The target is a YhcG N-terminal domain-containing protein from Eubacteriales, and the sequence used here may be just one domain of it. The site lies on helices and mixes aromatic residues, such as tryptophan and tyrosine, with acidic and basic ones.

Target sequence: MADREVGFVVNDEYKAWIETIKSKIKHSQIKASVKVNYEMLDLYWDIGRDIVAKQKHAKWGDAFLTTMSRDLKKTFPNMSGFSVQNLKSIRYWYRFYNSDENGLQAVSQFAV

The binder is an antibody Fv, numbered sequentially along each chain.

Starting design: VH: EVQLQESGPSLVKPSQTLSLTCSVTGDSITSGDWSWIRKFPGNKLEYMGYITSFGDTIYHPSLKSRISITRDTSKNQYYLQLNSVTTEDTATYYCASRRPYVWGAGTTVTVSS VL: DIVLTQSPATLSVTPGDSVSLSCRASQSVVIMLHWYQQKSHESPRLLIKYVSNLQSGIPSRFSGSGSGTDFTLSINSVETEDFGMYFCQQSIKEPYTFGGGTKLEIK

Computed backbone of the complex, before any changes:
């Protein structure tokens, strides 16, 4: 079923970036099960960092997470863990440990 | 099998720019993150920074004003530039991937007049 | 920056001894803690990632444990090829940091 909400418009930057994420998943030795294990932690860290970077540099709002979730679920239908909620949790995990004393100033540059 | 090999000068004069190349074989540099790490005399390791699969860079804060990590995906190489070096930059420099966790052989760079 | 403190700085043992190397973090790194070995004239080699995940090709006499701030690398029955430097590394917070190392040497 198509999403009713107009959000993130897929562009060439997104297409190139999502292929790098798909490649990382393919090159990882992650089995069809996406249950959290040590093999998944490298991947989740990379995803969280990349989400934060794309929101910072490409100014992507949260709507791209819906597109990303759909793309990853389509490409890896036997894997779980790619829900929008899980992507937001992964992003939060990275942000939580990588906030600094200048985080307020950096947030002003991206959030406004 | 991923392999990394550093190349560049072994001697650099103070105030000059240190330039190193890492040649990667066995995988595309667009599929992972690629790091520069150095080991000082006395066996202390410093994670200098890395370039991501899509070209973003993350640098050690103490180096931010002088470091640049770049890549050439057509040559499957990535590069370190460190400006305004001093004798404190004398170290063995490693390129490394984080996925898989593989390091190059290292190249020793001495900064001396 | 997260400081990783390794102890002891040097550990002198006879082949066949079992040893434990300590790594302590200045703040929690949860399980984002990895162990490397560096032998003389070689580059570092990853032994264990995420505290306890033994890498392919690493002998089963190596093991890791801990969480949060206190971590241990254990070597059961040290062999002559095990002598060298051991480093811990955290990957929870940038900049990533290494411990100061433990030198494992023959007694």

All structures and outcomes here come from computer modelling and have not been tested in the lab. Each variant is compared with the parent sequence, the best design so far, and its mutations carry forward only if it becomes the new parent.

What happens with heavy-chain R99N and Y101K plus light-chain I31V and Y50I?

Prediction: The variant is expected to reduce affinity. In the parent, heavy-chain R99 forms salt bridges with target D42 and D46, while heavy-chain Y101 and light-chain Y50 hydrogen-bond to target D42. All these bonds disappear, and light-chain position 31 trades target L41 for Y38. Stripping partners from the acidic patch is a likely cause.

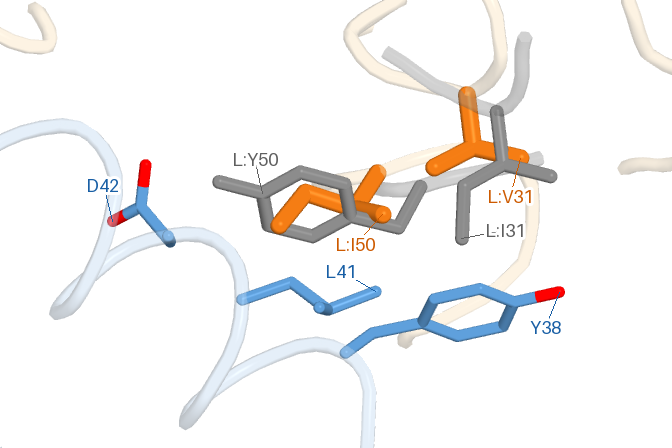
Light-chain Y50I and I31V near target Y38, L41 and D42, with old side chains gray, new ones orange and target residues blue. Here and below, any dashes link polar atoms that lie close in one sampled model; the description keeps to bonds found in a majority of the models.

How do heavy-chain Y50I and T52V fare in CDR-H2?

Prediction: Affinity is expected to stay about the same. The isoleucine loses the tyrosine's hydrogen bond to target R49 and hardly reaches it, while valine rests against that arginine as threonine did. New bonds from heavy-chain S53 to target D50 and heavy-chain D56 to target K54 may compensate.

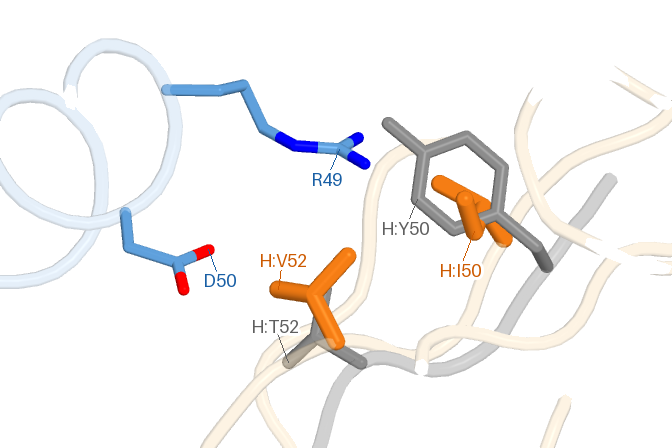
Heavy-chain T52V and Y50I beside target R49 and D50.

What do light-chain N53D and I92N do?

Prediction: A large drop in affinity is expected, and the complex cannot be modelled reliably. In the parent, light-chain N53 lies against target Y38, and light-chain I92 against target W93 and Y97. A charge or a polar amide may suit these aromatic surfaces poorly.

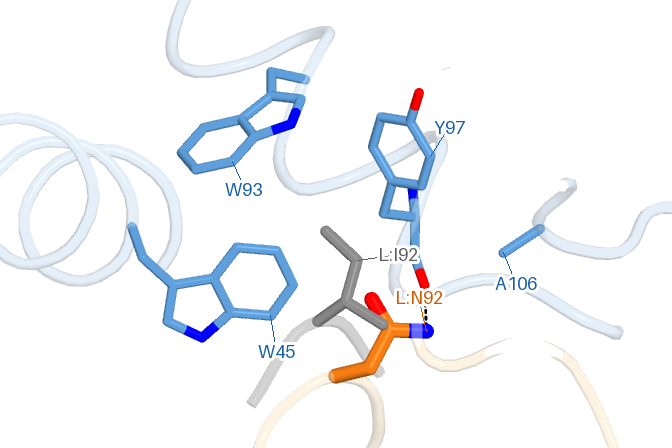
Light-chain I92N with target W45, W93 and Y97.

What if heavy-chain Y50I is paired with light-chain K49R?

Prediction: Little change in affinity is expected. The framework arginine keeps the lysine's salt bridge to target D42, adds one to target E39 and leans on target Y38. The isoleucine again lets go of target R49, so the mutations may offset each other, or both may matter little.

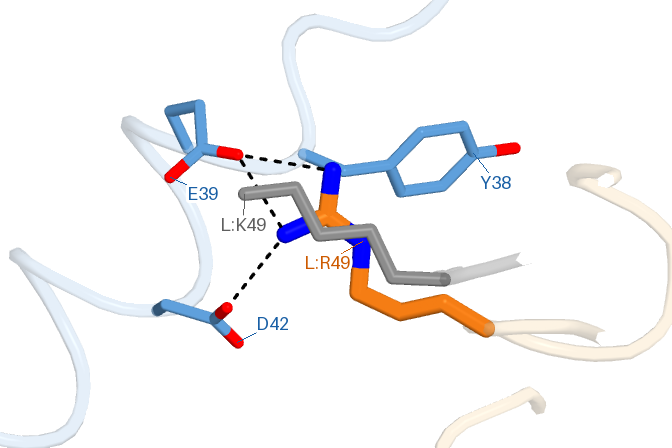
Light-chain K49R near target Y38, E39 and D42.

Where do heavy-chain S31Y and light-chain E94K lead?

Prediction: They are expected to reduce affinity sharply, with no dependable binding position. Heavy-chain S31 only grazes target S23 and K24, and a bulky ring may not fit there. Light-chain E94 hydrogen-bonds to target Y94 and, through the backbone, to target N98, an arrangement that reversing the charge could upset.

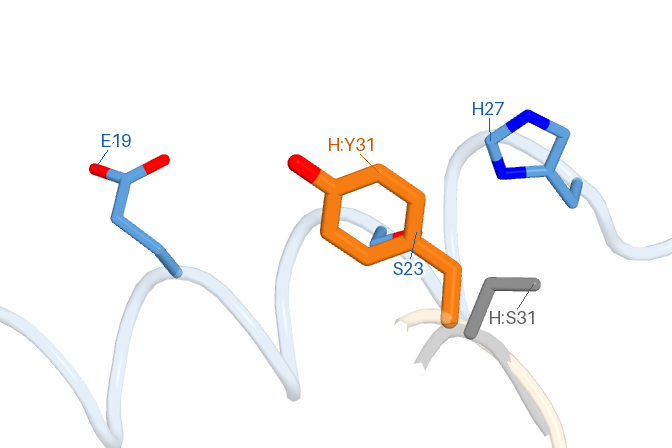
Heavy-chain S31Y beside target E19, S23 and H27.

What comes of heavy-chain Y50K and T52Y?

Prediction: Lower affinity is expected. The new tyrosine packs against target R49 and A53, but the lysine replaces a hydrogen bond to target R49 with a nearby positive charge. Heavy-chain R98 also loses its salt bridge to target D46. Repulsion plausibly outweighs the added packing.

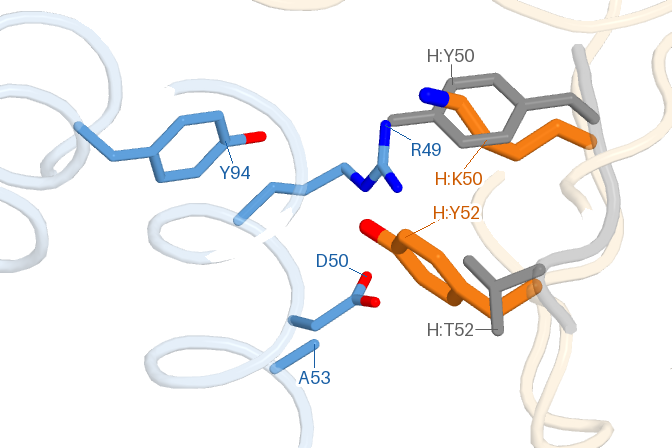
Heavy-chain T52Y and Y50K around target R49, D50 and A53.

How does the design respond to heavy-chain Y101V and light-chain I92V?

Prediction: This pair is expected to reduce affinity. The heavy-chain valine can neither hydrogen-bond to target D42 nor maintain contact with it. The light-chain valine keeps target Y97 but loses target W93 and the backbone bond to target N98. Both side chains may simply be too short.

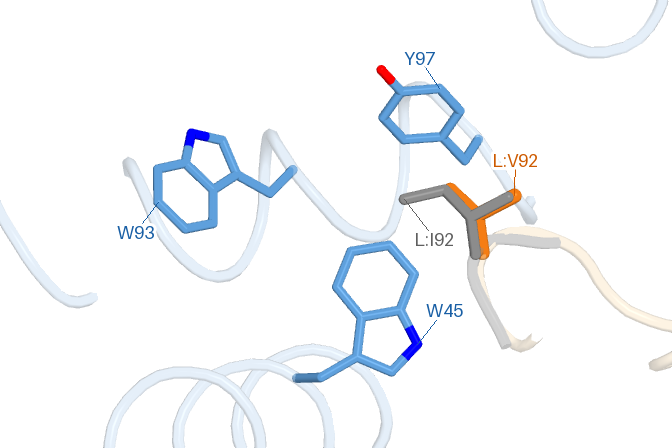
Light-chain I92V with target W45, W93 and Y97.

What is the effect of heavy-chain T52D and D56Y?

Prediction: The variant is expected to enhance affinity and becomes the parent sequence. The old aspartate at heavy-chain position 56 scarcely meets the target, whereas tyrosine lies across target A53, K54 and H57 and hydrogen-bonds to that lysine. Heavy-chain D52 gains a salt bridge to target R49, though it sits near the like-charged target D50. The binder also shifts, so either mutation could contribute.

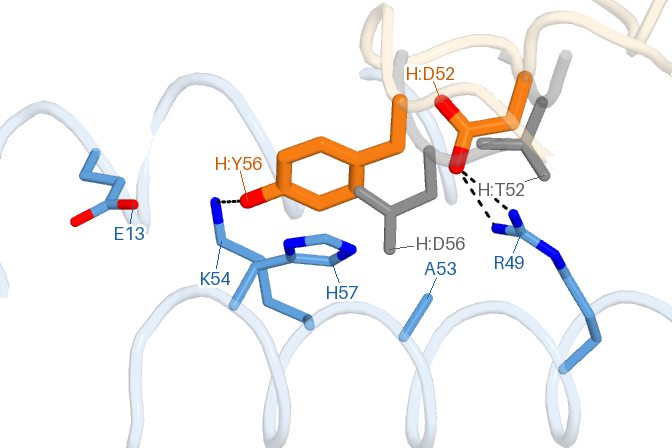
Heavy-chain D56Y and T52D with target R49, A53, K54 and H57.

What about light-chain K49F and K93Y?

Prediction: Affinity is expected to fall steeply, and the binder's placement becomes uncertain. Light-chain K49 now forms salt bridges with target E39 and D42, which phenylalanine cannot do. Light-chain K93 only brushes target Y97 and N98, so it has less to lose.

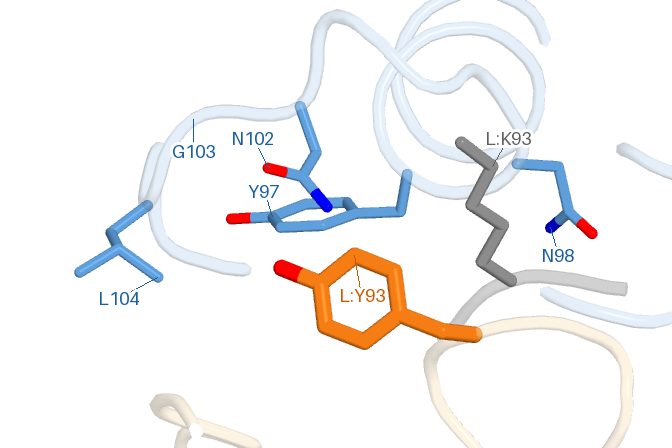
Light-chain K93Y near target Y97 and N98.

What happens when heavy-chain R98Y accompanies light-chain K93Y?

Prediction: Higher affinity is expected, and this variant becomes the parent sequence. Heavy-chain Y98 gives up arginine's salt bridge to target D46 but packs against target W45 and R49, hydrogen-bonding to the tryptophan. A neutral ring may be a better neighbour for that target arginine. Light-chain Y93 settles against target Y97, and as the binder shifts, heavy-chain D33 takes over from heavy-chain D52 in pairing with target R49. Since K93Y is tolerated here, K49F is the likelier cause of the previous result.

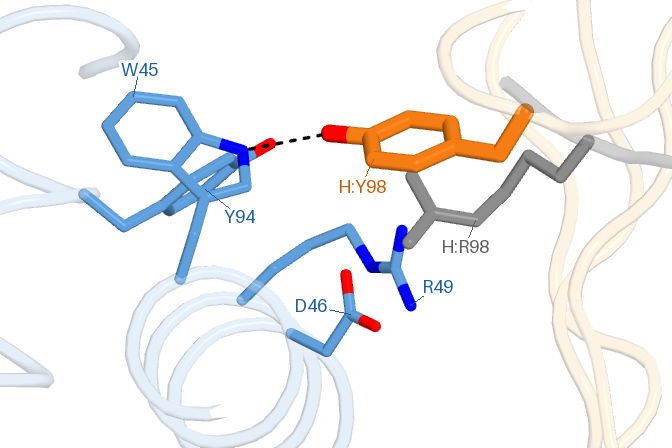
Heavy-chain R98Y among target W45, D46, R49 and Y94.

How do heavy-chain Y56D and light-chain E94N play out?

Prediction: They are expected to reduce affinity greatly, leaving no trustworthy model of the complex. The first removes the ring covering target A53, K54 and H57. The second shortens and neutralizes a side chain that packs against target Y94 and N98. Either loss could matter.

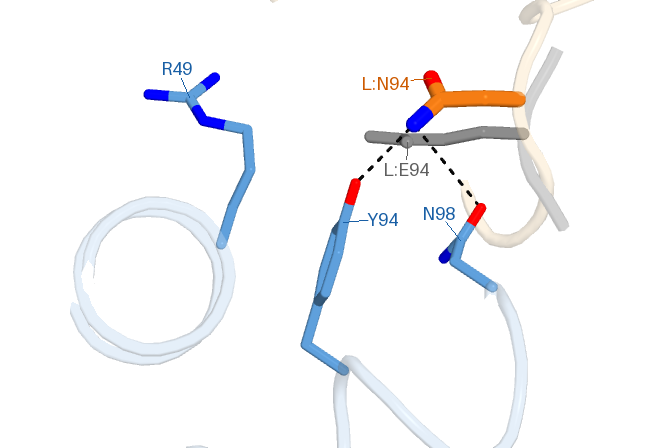
Light-chain E94N near target R49, Y94 and N98.

What follows from heavy-chain D52T, I58F and Y59F with light-chain V30L?

Prediction: The set is expected to enhance affinity and becomes the parent sequence. Heavy-chain D52 has already lost its salt bridge, so restoring threonine may help by removing a negative charge beside target D50. The binder shifts, bringing heavy-chain F54 against target D50 and heavy-chain Y101 against target D42. Neither new phenylalanine holds a contact, and light-chain L30 only skims target Y97, as valine did, so contacts do not explain their roles.

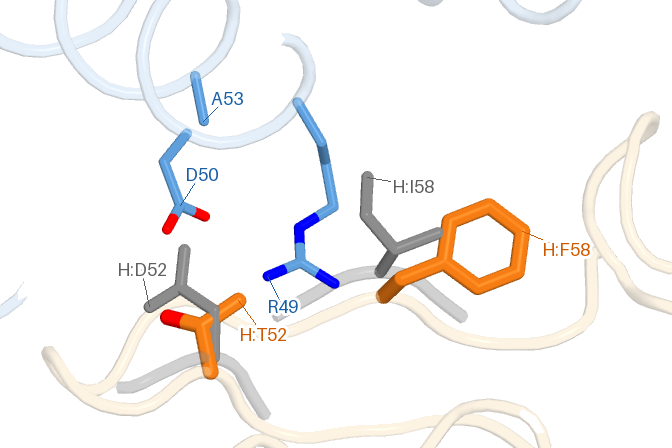
Heavy-chain D52T and I58F with target R49, D50 and A53.

What do heavy-chain Y50R and Y98E plus light-chain I31S and Y93W bring?

Prediction: Much weaker binding is expected, with no reliable arrangement of the complex. The arginine puts a positive charge where tyrosine rested on target R49, and the glutamate removes the ring against target W45. On the light chain, I31 only grazes target Y38, while tryptophan enlarges the ring next to target Y97. No single mutation can be blamed.

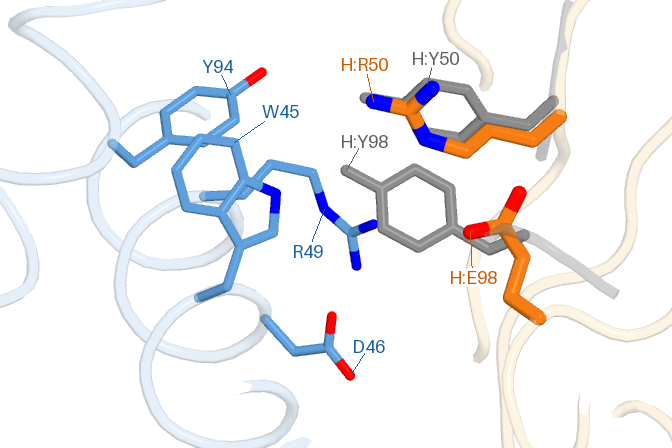
Heavy-chain Y98E and Y50R, overlaid on the parent's pose, with target W45, D46, R49 and Y94.

What if heavy-chain Y56D comes with light-chain E94D?

Prediction: The pair is expected to reduce affinity substantially. Light-chain D94 preserves the hydrogen bonds to target Y94 and N98 but not the packing. Heavy-chain D56 loses target K54 and hardly reaches target A53 and H57. Together with the earlier variants at this position, that suggests the tyrosine is valuable.

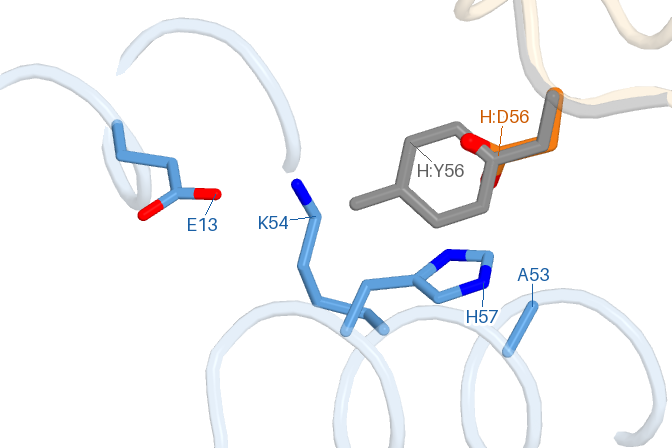
Heavy-chain Y56D beside target A53, K54 and H57.

How do heavy-chain Y50Q and light-chain M32L compare with the parent?

Prediction: Affinity is expected to be far lower, and the binding position is in doubt. Heavy-chain Y50 rests on target R49, and light-chain M32 on target W93. Isoleucine was tolerated at heavy-chain position 50 earlier, so losing the ring may not be enough to explain this. Glutamine's polarity or leucine's branched shape could be responsible.

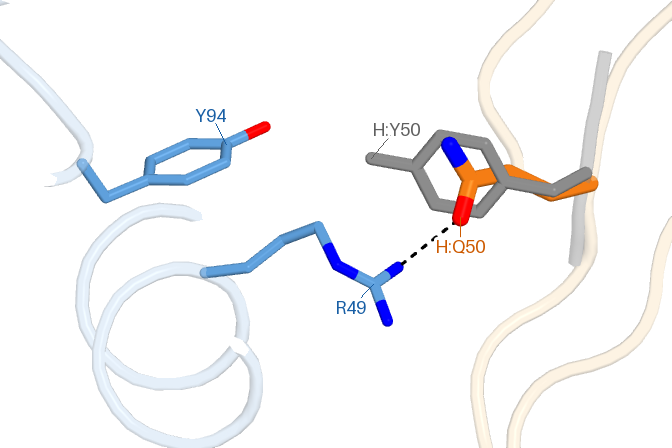
Heavy-chain Y50Q near target R49 and Y94.

What results from heavy-chain F54K and light-chain I92H?

Prediction: A large reduction in affinity is expected. Heavy-chain F54 packs against target W17, T20 and D50, of which lysine keeps only T20. The histidine retains target Y97 but loses target W45 and the backbone bond to target N98, and the binder shifts. Both positions appear to prefer hydrophobic side chains.

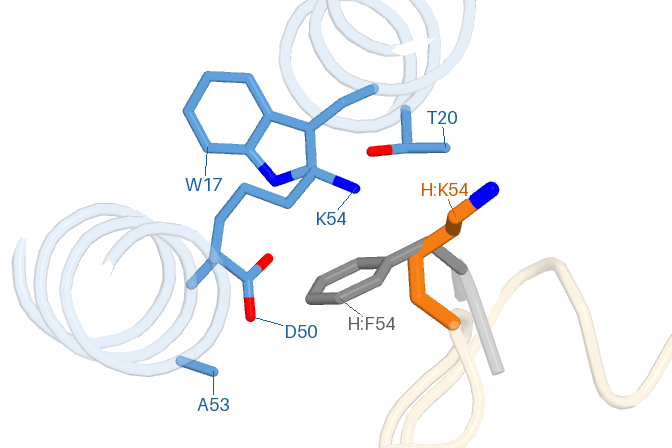
Heavy-chain F54K with target W17, T20 and D50.

What changes with heavy-chain S53T and Y101A?

Prediction: These mutations are expected to reduce affinity. Threonine keeps serine's hydrogen bond to target K24, but alanine loses hold of target D42. The binder shifts, and CDR-H1 loses hydrogen bonds to target S23 and H27. Every variant replacing heavy-chain Y101 fares worse, which points to that tyrosine, although it never changes alone.

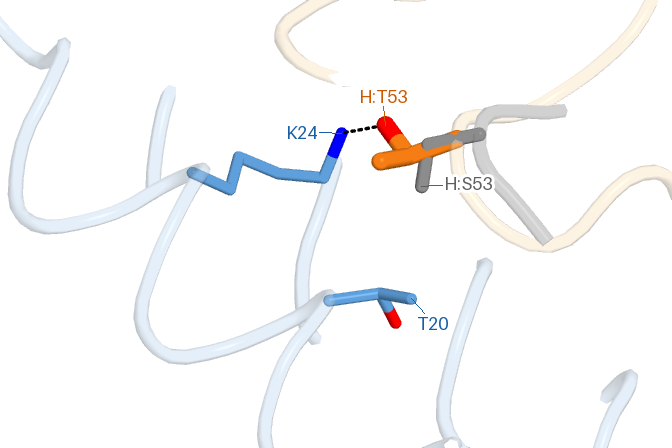
Heavy-chain S53T beside target T20 and K24.

The best design overall carries heavy-chain D56Y, I58F, Y59F and R98Y with light-chain V30L and K93Y, while heavy-chain position 52 is back to threonine. Its modelled interface is confident, and its predicted binding is far better than that of the starting design.

Final design: VH: EVQLQESGPSLVKPSQTLSLTCSVTGDSITSGDWSWIRKFPGNKLEYMGYITSFGYTFFHPSLKSRISITRDTSKNQYYLQLNSVTTEDTATYYCASYRPYVWGAGTTVTVSS VL: DIVLTQSPATLSVTPGDSVSLSCRASQSVLIMLHWYQQKSHESPRLLIKYVSNLQSGIPSRFSGSGSGTDFTLSINSVETEDFGMYFCQQSIYEPYTFGGGTKLEIK

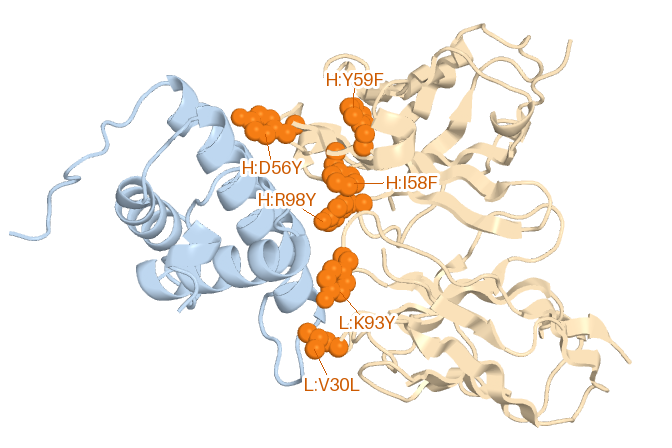
The final complex, with the target pale blue, the binder pale orange and side chains that differ from the start as orange spheres.

For this target, the predictions favor aromatic and hydrophobic packing, often with a hydrogen bond alongside. That means tyrosine at heavy-chain position 56 over target A53, K54 and H57, at heavy-chain 98 against target W45 and R49, and at light-chain 93 against target Y97. Heavy-chain F54 suits target W17, light-chain M32 suits target W93, and light-chain I92 suits target W45 and Y97.

They also favor well-matched polar partners. Heavy-chain R99 and Y101 and light-chain Y50 hold the acidic patch around target D42, with lysine or arginine at light-chain 49 reaching target E39. Heavy-chain D33 pairs with target K24 and R49, and light-chain E94 engages target Y94 and N98.

The changes to avoid are a positive charge at heavy-chain 50 beside target R49, an unpaired negative charge near target D50, loss of the rings at heavy-chain 54, 56 or 101, and a smaller or more polar residue at light-chain 92. Because mutations always come in groups here, each of these preferences remains an inference.